Interviewer: What surface does this 90-residue minibinder cover on its target, the NAD/NADP transhydrogenase alpha subunit from Pseudomonadota?

The target sequence is: MPVTHFRVRWPDQSEVTCYSPSSVVSEFFVAGQDYALEEFMRLARQALTSASERVRAKYGYACSSAMDQLEQIENTATRFSAQPDATVRVLGFGR

The starting binder is: MSRREQIEKLIDHLQFMIESHPEDGNPRNLLNMEQGFARNNGQEELAKELIERFERILKENAGDSYRSLYRKIRRAIRKKIKELRKELGQ

The predicted pose of the binder on its target:
Amino acid sequence: MPVTHFRVRWPDQSEVTCYSPSSVVSEFFVAGQDYALEEFMRLARQALTSASERVRAKYGYACSSAMDQLEQIENTATRFSAQPDATVRVLGFGR
Amino acid sequence: MSRREQIEKLIDHLQFMIESHPEDGNPRNLLNMEQGFARNNGQEELAKELIERFERILKENAGDSYRSLYRKIRRAIRKKIKELRKELGQ
């Protein structure tokens, strides 16, 4: 259950490194792929919730860092919610 | 759960906290994680000294950046891991 970072490029071309407490997030995205904003958000919610549940299953408490990251992603996404065809690219994964 | 097993589980969790915390993340999250772990695993007494150390670091350095606070807490975690391994004879 190693910590994994995933890099994203937002519709304004900004690049952000996102955090996950579990490598399970790599199961939700294909590196190099563009996602419609709505689909990216659906996958990100699933991925970070799954990562937090992995922590809870192993250690008995909810991982606030995963939920903080999801909140940051949610907040960023609101800046693009009115853009038709907004896409987010998942650039890759790392430690 | 034997004391040896409790210590081994605590070391594993302490390593996870270092691995899982972003360099500029809120260090109070580490205090919350250890409190939650100790409560849910019946380790309040075993973890008491370390939790008090975290609380002291956060209180005494309240003006520090998250990065600076994290480095101080990380140092305390690493020192505790070393102490616990010594108790296990490792």
């Amino acid at each position: 259950m190693p910590v994994t970072h995933f890099r994203v490029r937002w519709p304004d071309q900004s690049e952000v490194t996102c955090y996950s407490p579990s490598s399970v997030v790599s199961e939700f995205f294909v590196a190099g792929q563009d996602y419609a904003l709505e689909e990216f958000m659906r996958l990100a919610r699933q991925a970070l919730t799954s990562a937090s549940e992995r922590v809870r299953a192993k250690y008995g408490y909810a991982c606030s860092s995963a939920m903080d990251q999801l909140e940051q992603i949610e907040n960023t996404a609101t800046r693009f919610s009115a853009q038709p065809d907004a896409t987010v690219r998942v650039l890759g994964f790392g430690r | 759960m034997s004391r040896r097993e409790q210590i081994e589980k605590l070391i594993d969790h302490l390593q996870f906290m270092i691995e899982s915390h972003p360099e500029d993340g809120n260090p109070r999250n580490l205090l919350n994680m250890e409190q939650g772990f100790a409560r849910n695993n019946g380790q309040e007494e075993l973890a008491k000294e370390l939790i008090e150390r975290f609380e002291r670091i956060l209180k005494e350095n309240a003006g520090d950046s998250y990065r600076s606070l994290y480095r101080k807490i990380r140092r305390a975690i690493r020192k505790k891991i070393k102490e616990l391994r010594k108790e296990l004879g490792q």

Designer: It covers a helix end bearing Val55, Lys58 and Tyr59, the loop from Gly60 to Cys63, and the next helix from Ser64 to Asp68, plus nearby Met1 and Tyr19. The binder meets them with its first two helices and the connecting loop. Every structure and effect on binding here comes from computation, not experiment.

Interviewer: Call the best design so far the incumbent. Does mutating the binder's methionine 33 to valine and glycine 36 to tyrosine outperform the start?

Designer: No, it is predicted to underperform. Both second-helix positions originally lie by target Tyr61, Met33 against it and Gly36 just grazing it. The variant has no reliable placement, and neither mutation can be blamed alone.

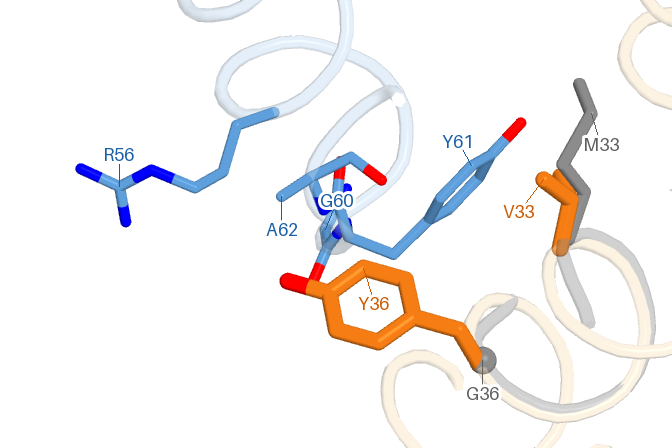
Methionine 33 to valine and glycine 36 to tyrosine, overlaid on the earlier pose near target Tyr61, with old side chains gray, new ones orange and target residues blue. Dashes in these pictures mark polar contacts in a single prediction; the text follows the consensus of the predictions, so the two can differ.

Interviewer: Consider phenylalanine 16 to tyrosine. Does it raise, lower or preserve binding?

Designer: It lowers predicted binding. Phe16, on the first helix, nestles among target Met1, Pro21, Val55 and Tyr59. The variant's docking is uncertain, but this greasy pocket may resist an added hydroxyl.

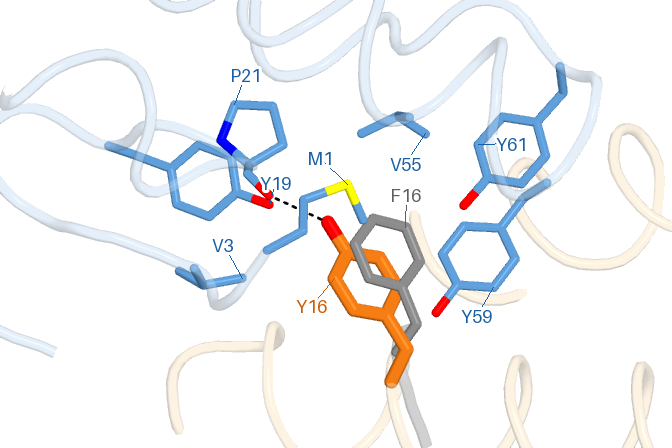
Phenylalanine 16 to tyrosine, among target Met1, Pro21, Val55 and Tyr59.

Interviewer: I'm curious whether aspartate 12 to tryptophan, glutamate 19 to phenylalanine and serine 20 to isoleucine leave the target bound more firmly.

Designer: Less firmly, as modelled, with no dependable arrangement. In the incumbent, Asp12 forms a salt bridge with target Lys58 and a hydrogen bond with Tyr59, Glu19 skims target Val3, and Ser20 has a backbone hydrogen bond with target Tyr19. Bulky hydrophobic replacements may disrupt those polar contacts.

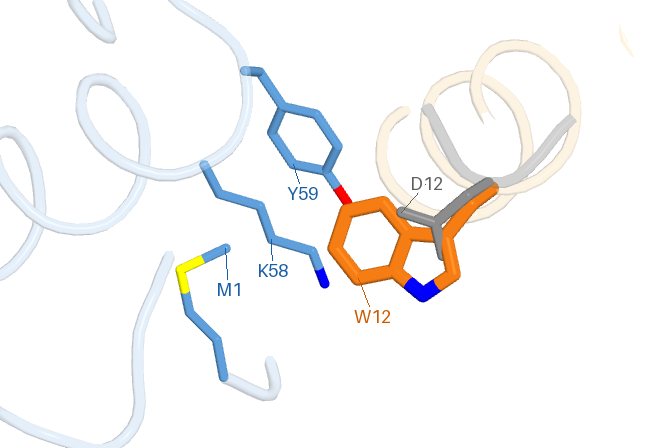
Aspartate 12 to tryptophan, overlaid on the earlier pose near target Lys58 and Tyr59.

Interviewer: Could lysine 9 to phenylalanine, methionine 17 to leucine and asparagine 41 to methionine boost affinity?

Designer: Yes, predicted binding improves, making this the incumbent. On the first helix, Phe9 rests against target Tyr59, where lysine only brushes Lys58, and Leu17 just reaches target Tyr61. On the second, Met41 trades a hydrogen bond for packing against target Tyr59 and Gly60. Covering Tyr59 may help, though the mutations can't be separated.

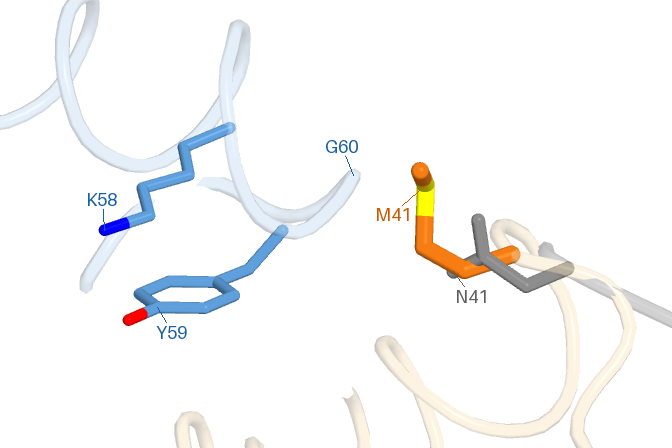
Asparagine 41 to methionine, beside target Tyr59 and Gly60.

Interviewer: Does methionine 33 to aspartate weaken or strengthen the association?

Designer: It strengthens the computed association and is carried forward. Asp33 keeps methionine's contact with target Tyr61, gives up Cys63, and hydrogen-bonds to both the backbone and side chain of Ser64. A carboxylate plausibly suits the start of that target helix, where backbone amides often lack partners.

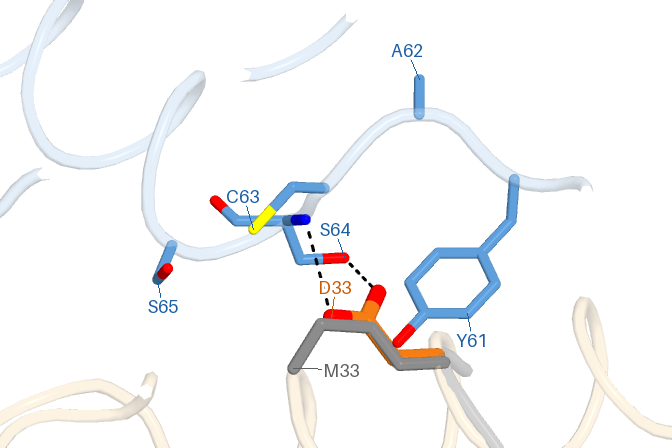
Methionine 33 to aspartate, beside target Tyr61, Cys63 and Ser64.

Interviewer: Is it fair to say aspartate 33 to proline outperforms the incumbent?

Designer: No, it is predicted to underperform badly, without a clear binding position. Proline cannot supply those hydrogen bonds to target Ser64 and may distort the binder's second helix.

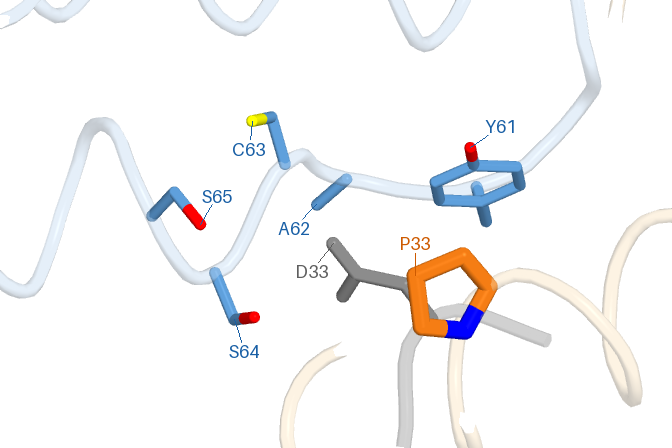
Aspartate 33 to proline, near target Tyr61 and Ser64.

Interviewer: Consider phenylalanine 37 to tryptophan with asparagine 40 to aspartate. What happens to binding?

Designer: Predicted binding drops sharply. Phe37, on the second helix, spans target Tyr59 and Tyr61, whereas tryptophan keeps only Tyr59. Asp40 still touches target Gly60 but loses asparagine's hydrogen bond to its backbone, perhaps because aspartate cannot donate one. Either loss could matter.

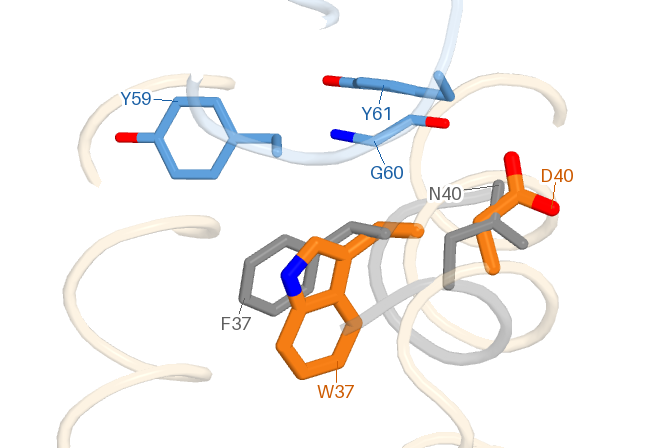
Phenylalanine 37 to tryptophan and asparagine 40 to aspartate, beside target Tyr59, Gly60 and Tyr61.

Interviewer: Do asparagine 32 to isoleucine and methionine 41 back to asparagine leave the target held more firmly?

Designer: Yes, far more firmly in the prediction, and both join the incumbent. Asn41 exchanges methionine's packing for the original hydrogen bond to target Tyr59's backbone. Ile32, like its predecessor, only grazes target Ser64. Binder Pro22 and Asn29 gain contacts with target Ser65, while binder Ser20 loses its bond there. The restored hydrogen bond may help, but neither mutation is isolated.

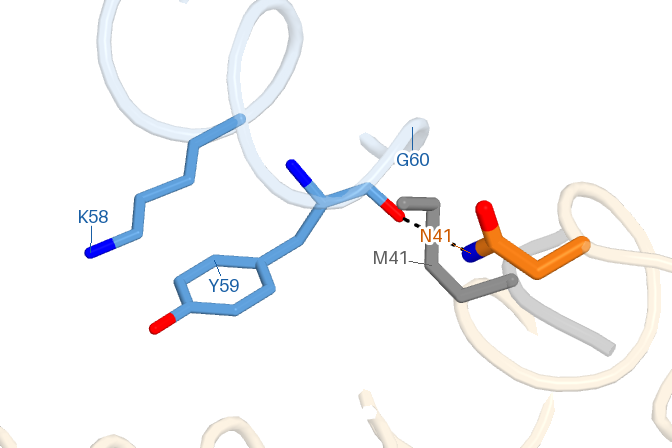
Methionine 41 to asparagine, beside target Tyr59 and Gly60.

Interviewer: Could aspartate 12 to proline with histidine 13 to phenylalanine boost affinity?

Designer: No, expected affinity falls steeply. Pro12 loses the hydrogen bond to target Tyr59. His13 touches both Tyr59 and Tyr61 and hydrogen-bonds to the latter, while Phe13 merely leans on Tyr61. Binder Phe9 and Phe37 also leave Tyr59, possibly because proline disturbs the first helix.

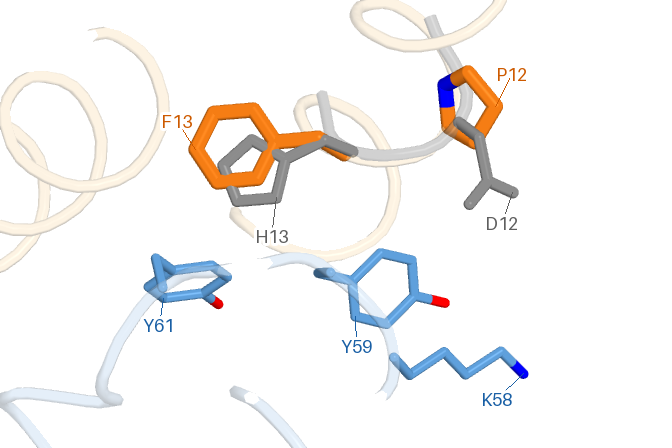
Aspartate 12 to proline and histidine 13 to phenylalanine, near target Tyr59 and Tyr61.

Interviewer: Does phenylalanine 16 to tryptophan with asparagine 40 to valine weaken or strengthen the association?

Designer: Neither, as modelled; it is about level, so the incumbent stays. Trp16 meets target Met1, Val55 and Tyr59 as phenylalanine does. Val40 stays against target Gly60 without the hydrogen bond. Both seem tolerated, though a gain could mask a loss.

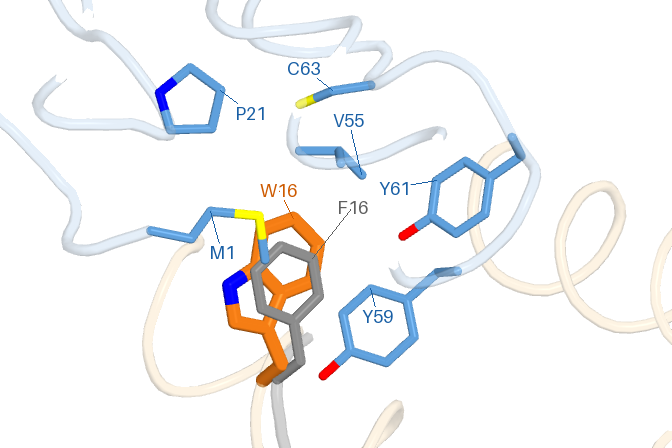
Phenylalanine 16 to tryptophan, among target Met1, Val55 and Tyr59.

Interviewer: Would you say asparagine 41 to arginine outperforms the incumbent?

Designer: No, its predicted binding is far poorer. Arginine replaces the hydrogen bond to target Tyr59's backbone with bonds to the backbones of Arg56, Ala57 and Lys58. Elsewhere, binder Phe16 loses target Met1, and Pro22 and Asn29 lose target Ser65. Despite some new contacts, accommodating the long side chain may shift the binder unfavorably.

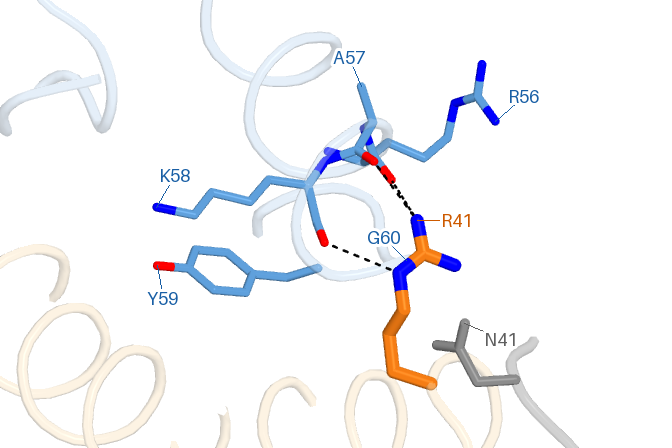
Asparagine 41 to arginine, beside target Arg56 through Gly60.

Interviewer: Take histidine 13 to phenylalanine, serine 20 to leucine and proline 22 to isoleucine. Do they raise, lower or preserve binding?

Designer: They greatly lower computed binding. Leu20 and the loop's Ile22 touch more of the target, with leucine adding Pro21 and Ser65, and isoleucine Asp68 and Gln69. However, hydrogen bonds to target Tyr61, Tyr19, Ser65 and Gly60 disappear. Extra hydrophobic contact apparently doesn't make up for them.

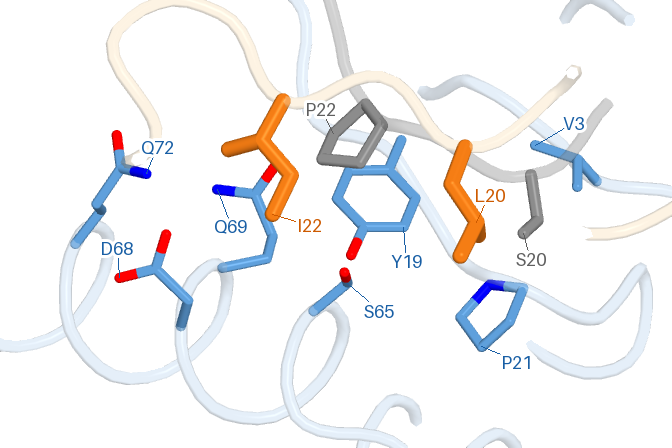
Serine 20 to leucine and proline 22 to isoleucine near target Tyr19, Ser65 and Asp68, with the old binder overlaid on the new pose.

Interviewer: I wonder whether phenylalanine 16 to methionine holds the target more firmly.

Designer: No, much less firmly, by prediction. Met16 keeps target Tyr59 but loses Met1 and Val55. Hydrophobicity alone seems insufficient, since a thin, flexible chain probably fills this pocket less well than a ring.

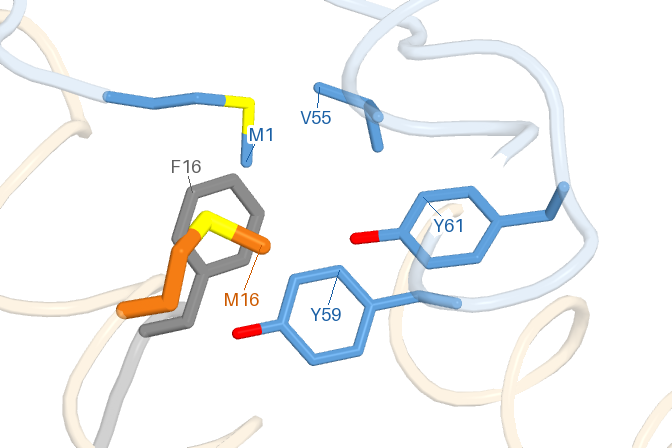
Phenylalanine 16 to methionine, among target Met1, Val55 and Tyr59.

Interviewer: Could phenylalanine 16 to valine with aspartate 33 to isoleucine boost binding?

Designer: No, predicted binding is greatly reduced, and no trustworthy complex emerges. Valine is probably too short to span Phe16's pocket, and isoleucine lacks aspartate's hydrogen-bonding group for target Ser64.

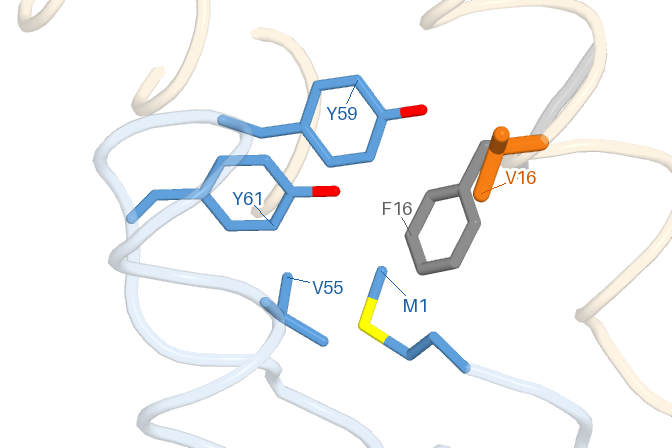
Phenylalanine 16 to valine, overlaid on the earlier pose near target Met1, Val55 and Tyr59.

Interviewer: Does aspartate 12 to arginine with glycine 36 to tryptophan weaken or strengthen the association?

Designer: It severely weakens the modelled association and leaves the geometry unresolved. Arg12 may forfeit aspartate's bond to target Tyr59 and repel Lys58, while Trp36 may crowd target Tyr61, which even glycine brushes.

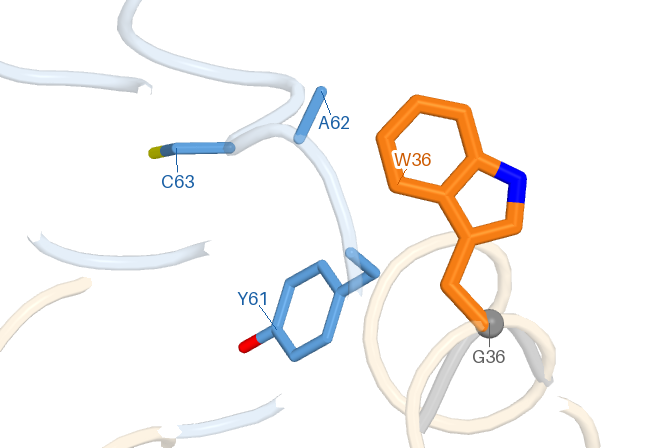
Glycine 36 to tryptophan, overlaid on the earlier pose near target Tyr61, Ala62 and Cys63.

Interviewer: Does phenylalanine 16 to isoleucine with aspartate 33 to leucine outperform the incumbent?

Designer: No, it falls far short in predicted binding, and its contacts can't be assigned. It removes both the ring beside target Val55 and the carboxylate at target Ser64, so either could be responsible.

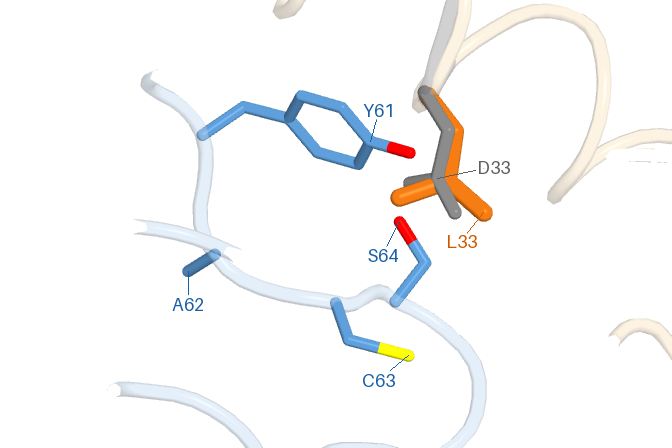
Aspartate 33 to leucine, overlaid on the earlier pose near target Tyr61 and Ser64.

Interviewer: Consider phenylalanine 16 to lysine. Does binding rise, fall or hold?

Designer: It is predicted to fall a long way, with no settled docking. Placing a charge where the ring meets target Met1, Val55 and Tyr59 is probably costly.

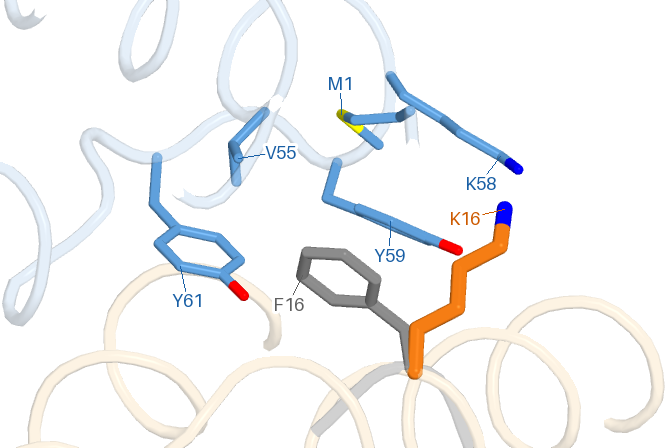
Phenylalanine 16 to lysine, overlaid on the earlier pose near target Met1, Val55 and Tyr59.

Interviewer: Is the target bound more firmly with proline 22 to threonine, aspartate 33 to leucine and glycine 36 to tyrosine?

Designer: No, far less firmly, as computed. The incumbent's Pro22 lies against target Tyr19 and Ser65, and its Asp33 bonds to Ser64. The variant may loosen the loop, lose those bonds and crowd target Tyr61, but its placement is too uncertain to say.

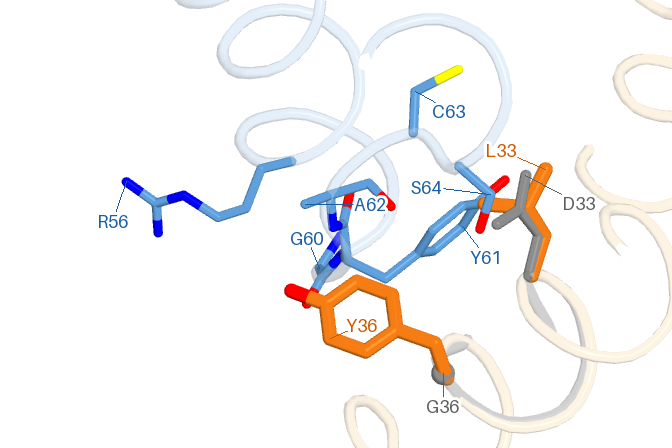
Glycine 36 to tyrosine and aspartate 33 to leucine, overlaid on the earlier pose near target Tyr61 and Ser64.

Interviewer: Which design comes out best overall?

Designer: The one carrying lysine 9 to phenylalanine, methionine 17 to leucine, asparagine 32 to isoleucine and methionine 33 to aspartate. Its interface is confidently modelled, and its predicted binding is far better than the start's.

Its sequence is: MSRREQIEFLIDHLQFLIESHPEDGNPRNLLIDEQGFARNNGQEELAKELIERFERILKENAGDSYRSLYRKIRRAIRKKIKELRKELGQ

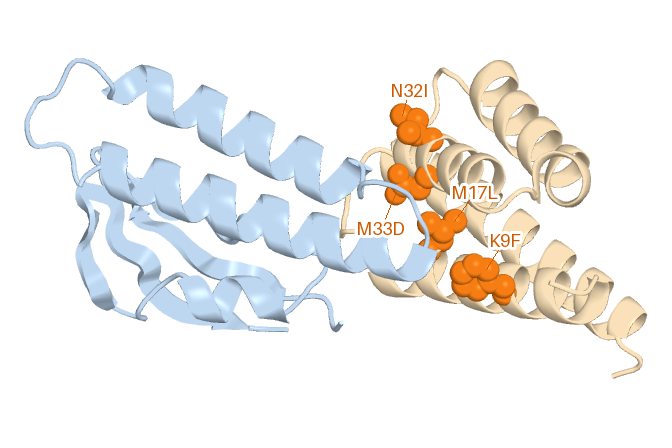
The whole final complex, with the target pale blue, the binder pale orange and side chains that differ from the start as orange spheres.

Interviewer: So what does this target want from a binder?

Designer: The predictions favor rings around target Tyr59 and Tyr61, supplied by binder Phe9, His13, Phe16 and Phe37. Position 16 prefers phenylalanine, with tryptophan apparently tolerated, over tyrosine, methionine or lysine.

Around that core they favor polar partners, most clearly aspartate at 33 for target Ser64. The best design also pairs binder Asp12 and Asn41 with Tyr59, His13 with Tyr61, Ser20 with Tyr19, and Asn29 with Ser65 and Asp68. Binder Asn40's bond to Gly60 may be dispensable.

They disfavor proline at 33 and arginine at 41. On the weaker evidence of combined mutations, they also favor keeping position 36 small and avoiding hydrophobic replacements at 12, 13 and 20, even when those touch more of the target.